A lysine on an exposed loop is the landmark of this site on a DUF1573 domain-containing protein from Chryseobacterium. The binder is an antibody Fv with chains VH and VL, each numbered sequentially. All structures and binding outcomes here are computed predictions, and none comes from an experiment.

Target sequence: MKKKEDGTTVDFGTLKKKNILSKNYSFKYINQMHDTLKVYGVLDGCDCTTSKVKEGLYSKNDTIIVETSYNPNKYKDKGLIVKQIFLVTNKTISKYDTIYPFTLKGIVE

Starting design: VH: QVQLQQSGAELMKPGASVKISCKSTGYTFTDDYMEWIKQRPGHGLEWIGEIDPEDGETNYNEKFKGKATFTADTSSNTAYMQLSSLTFEDSAVYYCARSVPLYGSYAMDYWGQGTSVTVSS VL: DIVMTQSPSSLSASLGGRVTITCKASQDIIVKLGWYQHRPGKGPRLLIHYVKFLAPGIPSRFSGGGSGRDYSFNISNLEPEDIATYYCLQSKLPETFGGGTKLEIK

A model of the two together, with the target as the first chain:
């Protein structure tokens, strides 16, 4: 059972990597900030994922869609996995905060 | 146009203190962090620390605690670094740099021209 | 402290050529990586922030990539003004630079 709570986490449950090169997932994050958010792109935390986002301005309550292609065979992933994708915007929380925009997690068999 | 103008070269004796200035123009001095960086001849760049000119809060690289002291004068838009108890290892070029949000993280987008400090007996 | 191992320490290349510089972090720096250019007689300048995003005014012949602990930087179509020393910088505290790469053009 997968649940997307605030749009920043996708739990794909169990993925059987037999006969696949990659699997696609979608993050749907709603901009709840008062200010318009400028999105410059995304960064993948691992070259096992390839992520895309529509760059541009997002007003309050707009949905930001991050499309991620995950290759579980790049590093022969097995067992519990956690992959991170970072949304790159004009918004900074503080100078020293760690950015944790999106999490792809599950079990690879 | 953003500019950081540093004070001139200093020739110093061991045990002395020196104060380097970094005057800012072309932006609001209190909006952004000021970083300090050391470059010894034949060595790379080394981060000394930073100051927030708005409230005077500082963060020092542990290696430079007790060696470097940062201040900022908002009336003159000038940041200062004082180096105390100078040794030959303090001979270096010192840079100030403005650190601003860029792409949602901080980067040193504009640097001063450098100040050469030479410590010799 | 996070140690940034930058390679190579120096290199020589031809005009119009292409070079690659790498930095390896002693721990995951979570894409907090920038690239800086230091030309002789000038102050350093920012080329690339946040792994791959060009600073304003920087030409696209400069590029970057990587994640986790392993990062790369490329210059294509080398020009005489590219003679410089290049540094990576990780921006977790304390910030630390790579050892630098001195580029010469033969």

That lysine is Lys95. In the starting model it forms salt bridges with VH Glu35 and Glu50 and lies against VH Tyr33 and Tyr106. Nearby, the target's strands present Tyr40, Leu43, Phe86 and Val88, a mostly hydrophobic surface met by VL and the VH CDR3 loop. Each step mutates the best design so far and is judged against it. Binder residues are marked VH or VL; the rest are the target's.

Q: True or false: VH G104L changes predicted binding very little.

A: False; predicted binding deteriorates sharply. VH Gly104, in CDR3, makes a backbone-to-backbone hydrogen bond with Thr89, and its backbone also bonds to Thr92. With leucine, no reliable bound arrangement emerges. Glycine's lack of a side chain probably allows this close approach.

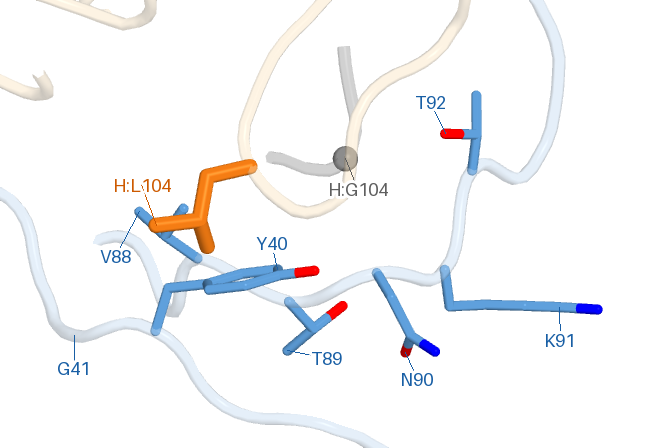
VH G104L laid onto the earlier design's pose near Val88, Thr89 and Thr92, with the old side chain gray, the new one orange and target residues blue. These views use one predicted model apiece and draw its polar contacts as dashes; only those that persist from model to model count as bonds in the text.

Q: Is predicted binding better after VH Y103N with VL L93I, or not?

A: Not. It is much worse. VH Tyr103 rests against Tyr40, and VL Leu93, in CDR3, against Tyr96; the variant's placement on the target is uncertain. Asparagine gives up an aromatic surface and isoleucine moves a branch closer to the backbone, but this step cannot apportion the damage.

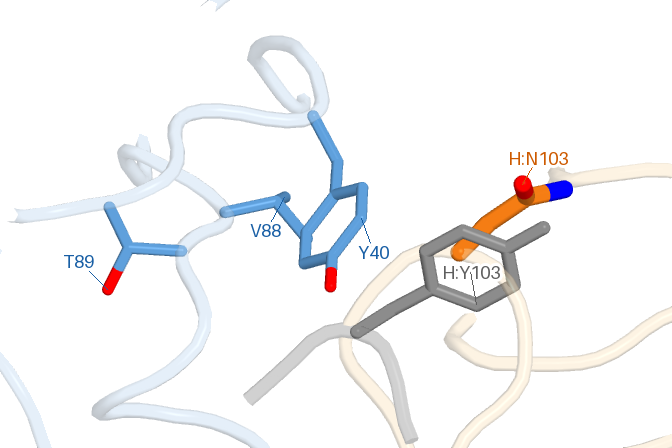
VH Y103N with the target's Tyr40, Val88 and Thr89.

Q: For VL I30N, which way does predicted binding move?

A: Neither way; it stays about level. In CDR1, VL Asn30 lies against Phe86 just as the isoleucine does, so this contact seems not to require a hydrophobic side chain. Elsewhere, hydrogen bonds are traded: VL Gly68 gains one to Gly45 and VL Glu95 to Tyr96, while VH Asn59 loses its bond to Tyr96 and VL Lys52 its bond to Val42. The starting design stays.

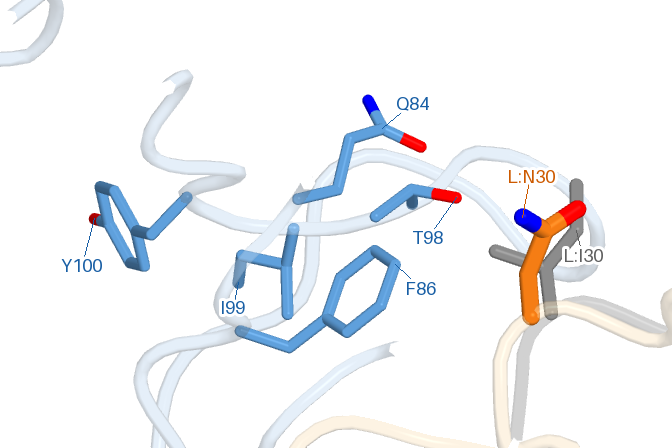
VL I30N with the target's Gln84, Phe86 and Ile99.

Q: Is this binder improved by VH D55N?

A: It appears so: predicted binding improves. Neither aspartate nor asparagine at this CDR2 position keeps steady contact with the target, so contacts do not explain the gain. The mutation removes a negative charge from an acidic loop while preserving side-chain shape, which may help indirectly. It is carried forward.

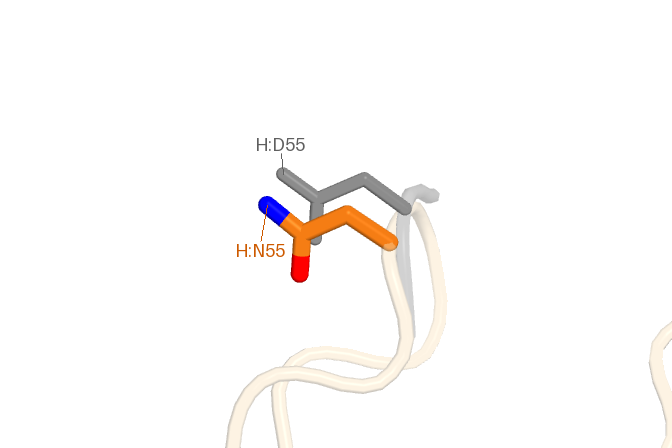
VH D55N, with no target residue close enough to be drawn.

Q: True or false: VH Y33A with VH Y106R leaves predicted binding much as it is.

A: False; it falls steeply in the prediction. VH Tyr33, in CDR1, and VH Tyr106, in CDR3, both flank Lys95, and the latter also touches Thr92. The variant has no dependable pose. Aromatic rings suit a lysine's long carbon chain, whereas alanine would leave a gap and arginine would bring like charges together. Either could be responsible.

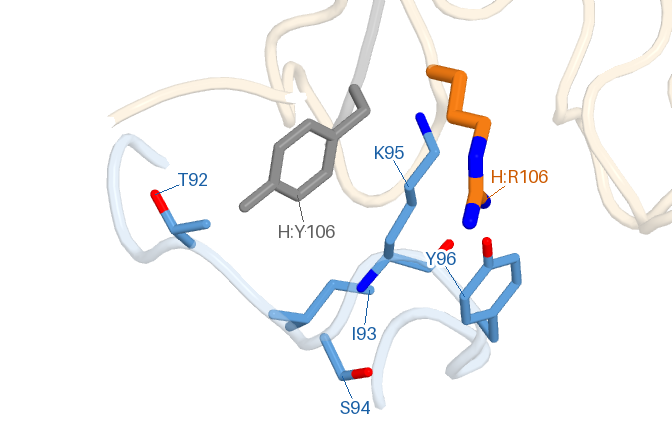
VH Y106R laid onto the earlier design's pose near Thr92, Lys95 and Tyr96.

Q: Is predicted binding better after VL K52I, or not?

A: Not; it is far worse. VL Lys52, in CDR2, lies along Leu43 and donates a hydrogen bond to the backbone of Val42. With isoleucine, the complex cannot be modelled with confidence. A hydrophobic residue might seem a good neighbour for Leu43, but this short, branched one may lack the reach, and it has no polar tip.

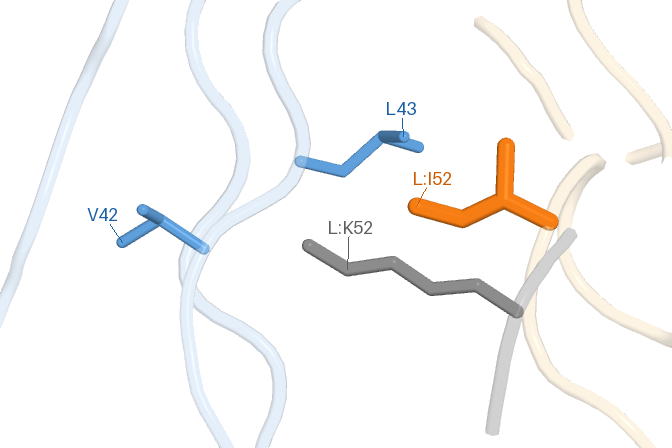
VL K52I with the target's Val42 and Leu43.

Q: In which direction does VH S99D shift predicted binding, if any?

A: Downward, and by a lot. In the best design so far, VH Ser99, at the base of CDR3, hydrogen-bonds to Lys95. Aspartate could in principle form a salt bridge, yet no convincing pose results. With VH Glu35 and Glu50 already around that lysine, another acid may crowd the pocket and repel its neighbours.

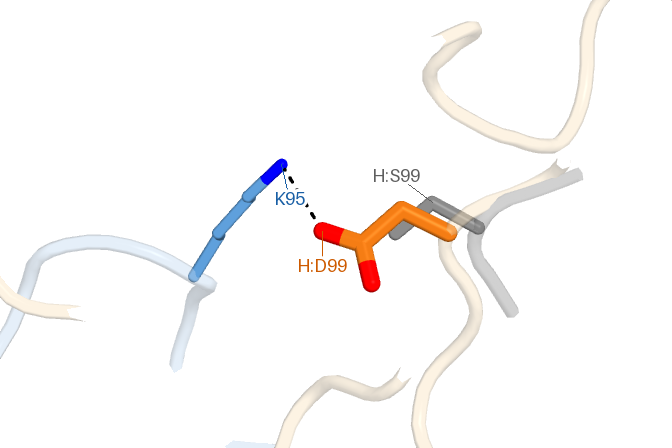
VH S99D with the target's Lys95.

Q: Do VL L33I and VL K92M together improve this binder?

A: It appears so; the model favors the pair. The positions lie in CDR1 and CDR3, and neither touches the target steadily, before or after. VL Val51 gains contact with Leu43, while the hydrogen bonds from VH Asn59 to Tyr96 and VL Lys52 to Val42 disappear, so those bonds look dispensable. The loops may settle differently, though neither mutation can be credited alone. Both are kept.

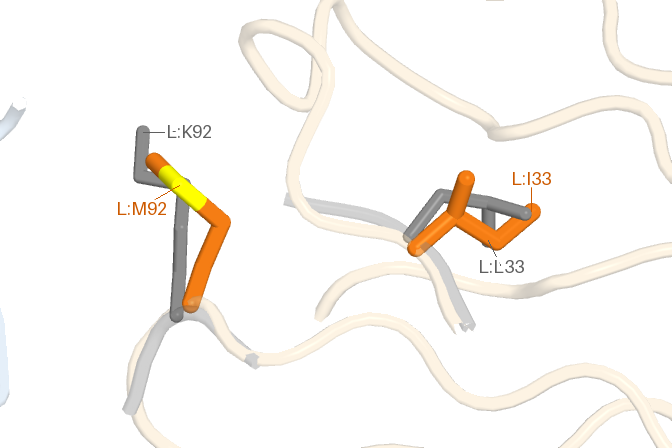
VL L33I and VL K92M, with no target residue close enough to be drawn.

Q: True or false: VH Y103D makes little difference to predicted binding.

A: False; predicted binding is far poorer. VH Tyr103 packs against Tyr40, and with aspartate the binder finds no clear seat. This time the position changes alone. Together with the earlier asparagine variant, it suggests that a small polar group cannot replace a broad ring on this strand surface.

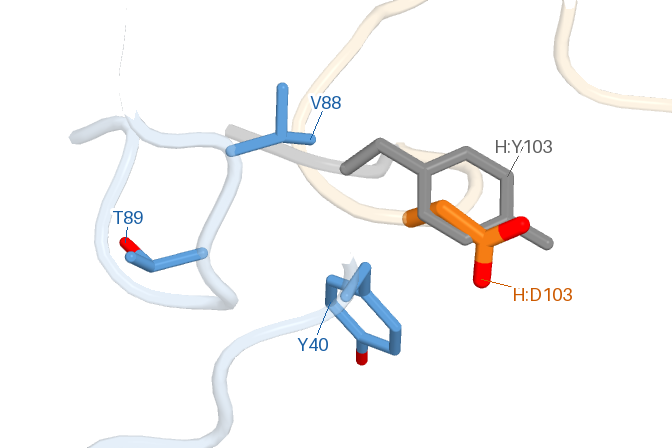
VH Y103D with the target's Tyr40, Val88 and Thr89.

Q: Is predicted binding better after VH G104D with VH Y106K, or not?

A: Not. It is much weaker. VH Gly104 supplies the backbone bond to Thr89, and VH Tyr106 covers Thr92 and Lys95. The variant yields no trustworthy complex. Aspartate adds bulk and charge at a close approach, while lysine puts a positive charge near Lys95; their effects cannot be separated.

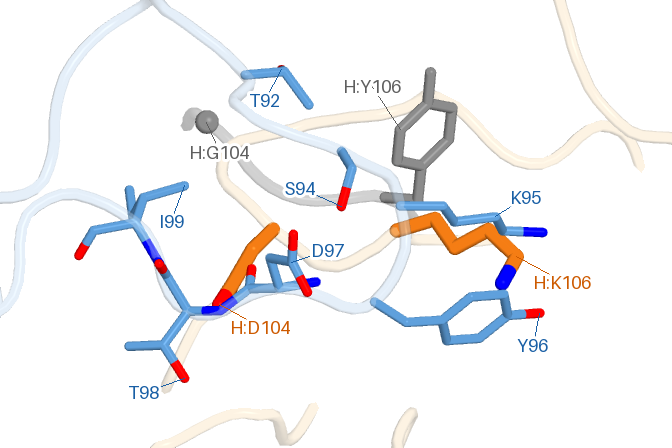
VH G104D and VH Y106K laid onto the earlier design's pose near Thr92, Lys95 and Tyr96.

Q: For VH G104M, what is the direction of any change in predicted binding?

A: Downward, steeply. Methionine does find a place, against Leu87, Val88, Thr89 and Ile99, but the glycine's backbone bond to Thr89 is gone. VH Glu50 also stops packing against Lys95, and VL Lys32 moves its hydrogen bond from the backbone of Tyr96 to that of Asp97. Extra hydrophobic contact apparently cannot repay the disturbance. All the replacements tried here are consistent with a need for glycine.

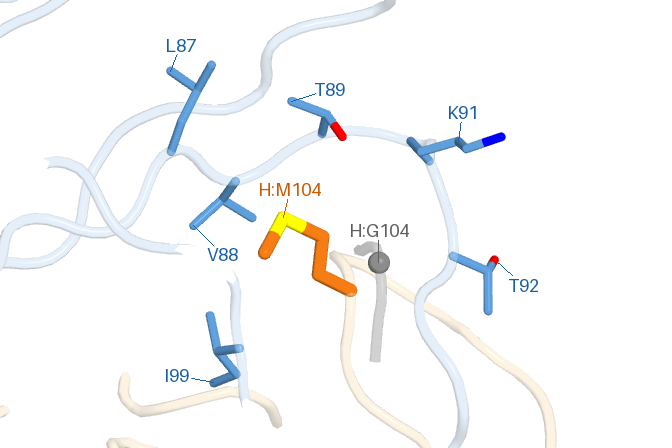
VH G104M with the target's Leu87, Val88, Thr89 and Ile99.

Q: Is this binder improved by VL F53I?

A: It appears not; predicted binding worsens greatly. VL Phe53, in CDR2, spans Tyr40, Leu43 and Val88, and the isoleucine variant has no well-defined position on the target. Hydrophobicity alone seems insufficient: a flat ring can probably cover this patch in a way that a smaller, branched side chain cannot.

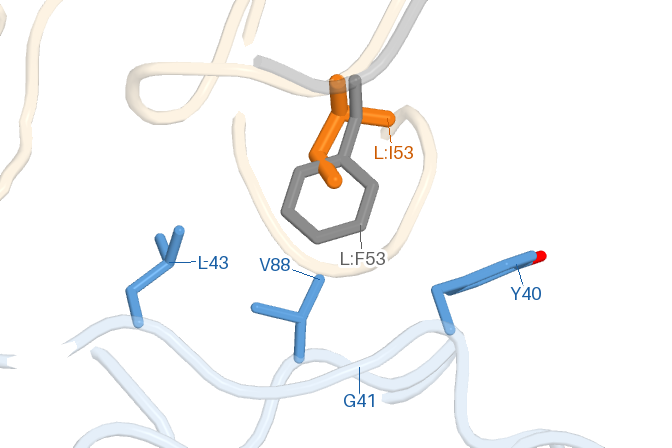
VL F53I with the target's Tyr40, Gly41, Leu43 and Val88.

Q: True or false: combining VH E50F with VL F53I hardly alters predicted binding.

A: False; the model shows a large decline. VH Glu50, in CDR2, packs against Lys95 and Tyr96, forming a salt bridge with the first and a hydrogen bond with the second. Phenylalanine can make neither bond, and VL again loses its ring over Tyr40, Leu43 and Val88. No credible pose remains. Since VL F53I is so damaging alone, the cost of VH E50F is unknown.

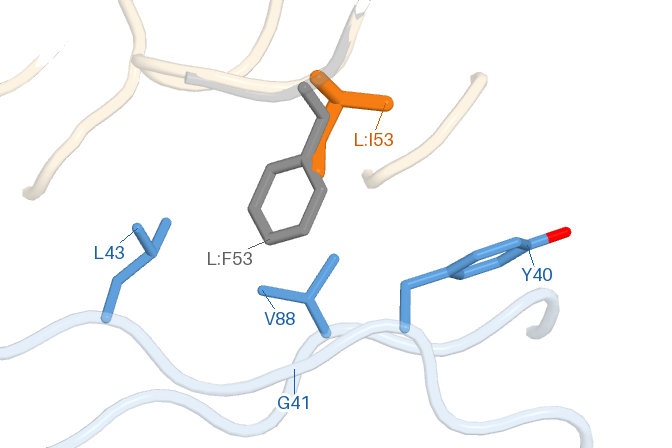
VL F53I laid onto the earlier design's pose near Tyr40, Leu43 and Val88.

Q: Is predicted binding better after VH S105G, or not?

A: Better, yes. This CDR3 position only grazes Thr92, as either serine or glycine. The changes lie nearby: VH Tyr103 gains contact with Val88, while VL Tyr50 loses contact with Leu43 and Val88. A second glycine beside VH Gly104 may let the loop fit the strand more comfortably. The mutation joins the best design so far.

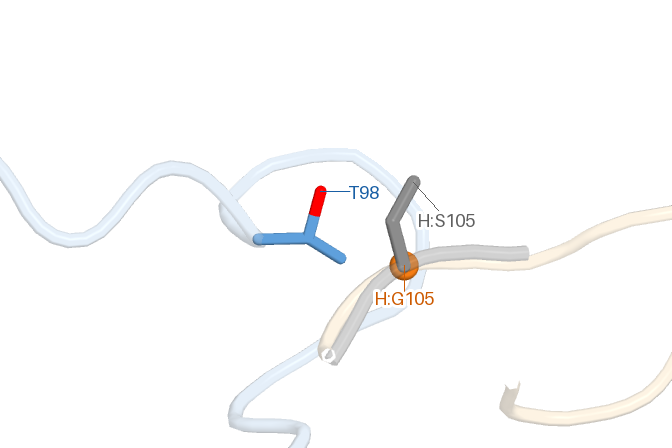
VH S105G with the target's Thr98.

Q: Which way, if at all, does VL Y50S move predicted binding?

A: Far downward. VL Tyr50, in CDR2, now packs against Ile99, and with serine the docking becomes uncertain. Serine retains a hydroxyl but lacks the ring, so the tyrosine's bulk and nonpolar surface are probably what count.

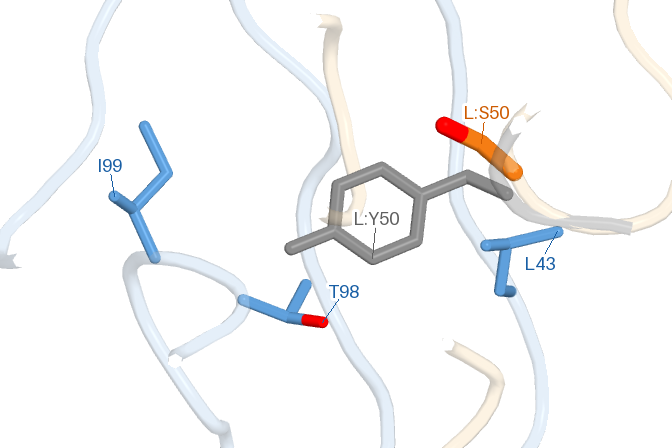
VL Y50S with the target's Leu43, Thr98 and Ile99.

Q: Is this binder improved by VH P101T with VL Y50L?

A: It appears not; predicted binding worsens, though less than with VL Y50S. In CDR3, VH Thr101 packs against Thr92, which the proline only brushes. VL Leu50 loses the tyrosine's contact with Ile99 and just skims Leu43 and Val88. VL Glu95 gains a salt bridge to Lys95 and a hydrogen bond to Tyr96, yet the balance is unfavorable. Losing the ring could explain this, but so could losing proline's rigidity.

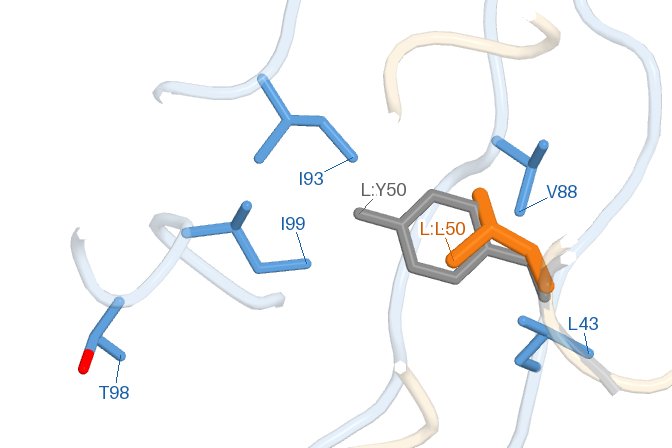
VL Y50L with the target's Leu43, Val88 and Ile99.

The best design overall carries VH D55N, VH S105G, VL L33I and VL K92M. It is predicted to bind far better than the starting design, with a confidently modelled interface.

Final design: VH: QVQLQQSGAELMKPGASVKISCKSTGYTFTDDYMEWIKQRPGHGLEWIGEIDPENGETNYNEKFKGKATFTADTSSNTAYMQLSSLTFEDSAVYYCARSVPLYGGYAMDYWGQGTSVTVSS VL: DIVMTQSPSSLSASLGGRVTITCKASQDIIVKIGWYQHRPGKGPRLLIHYVKFLAPGIPSRFSGGGSGRDYSFNISNLEPEDIATYYCLQSMLPETFGGGTKLEIK

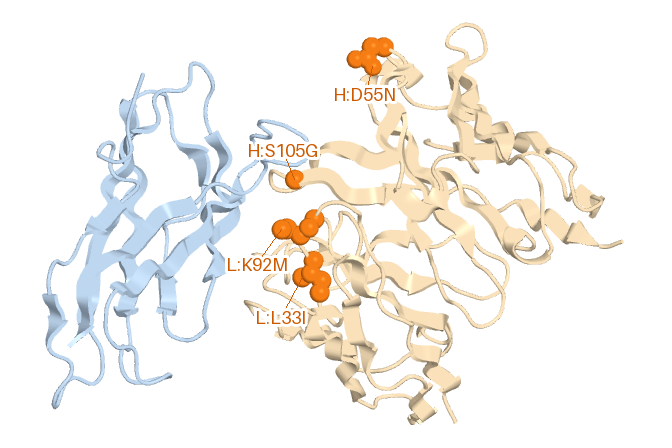
The whole final complex, with the target pale blue, the binder pale orange and side chains that differ from the start as orange spheres.

Q: What does this target want from a binder?

A: The predictions favor a pocket for Lys95 built from the acids VH Glu35 and Glu50, the small neutral VH Ser99, and the rings of VH Tyr33 and Tyr106, although only the serine was changed alone. On the hydrophobic patch they favor aromatic side chains: VH Tyr103 against Tyr40 and Val88, VL Phe53 across those and Leu43, and VL Tyr50 against Ile99. They also favor the long VL Lys52 beside Leu43, and glycine at VH 104 for the backbone bond to Thr89.

The changes to avoid, by these predictions, are shrinking those rings, adding a side chain at VH 104, putting isoleucine at VL 52, and crowding Lys95 with further charge. The modelled gains come from positions with little or no target contact, so the favored approach is to preserve the contacting residues and adjust the loops that hold them.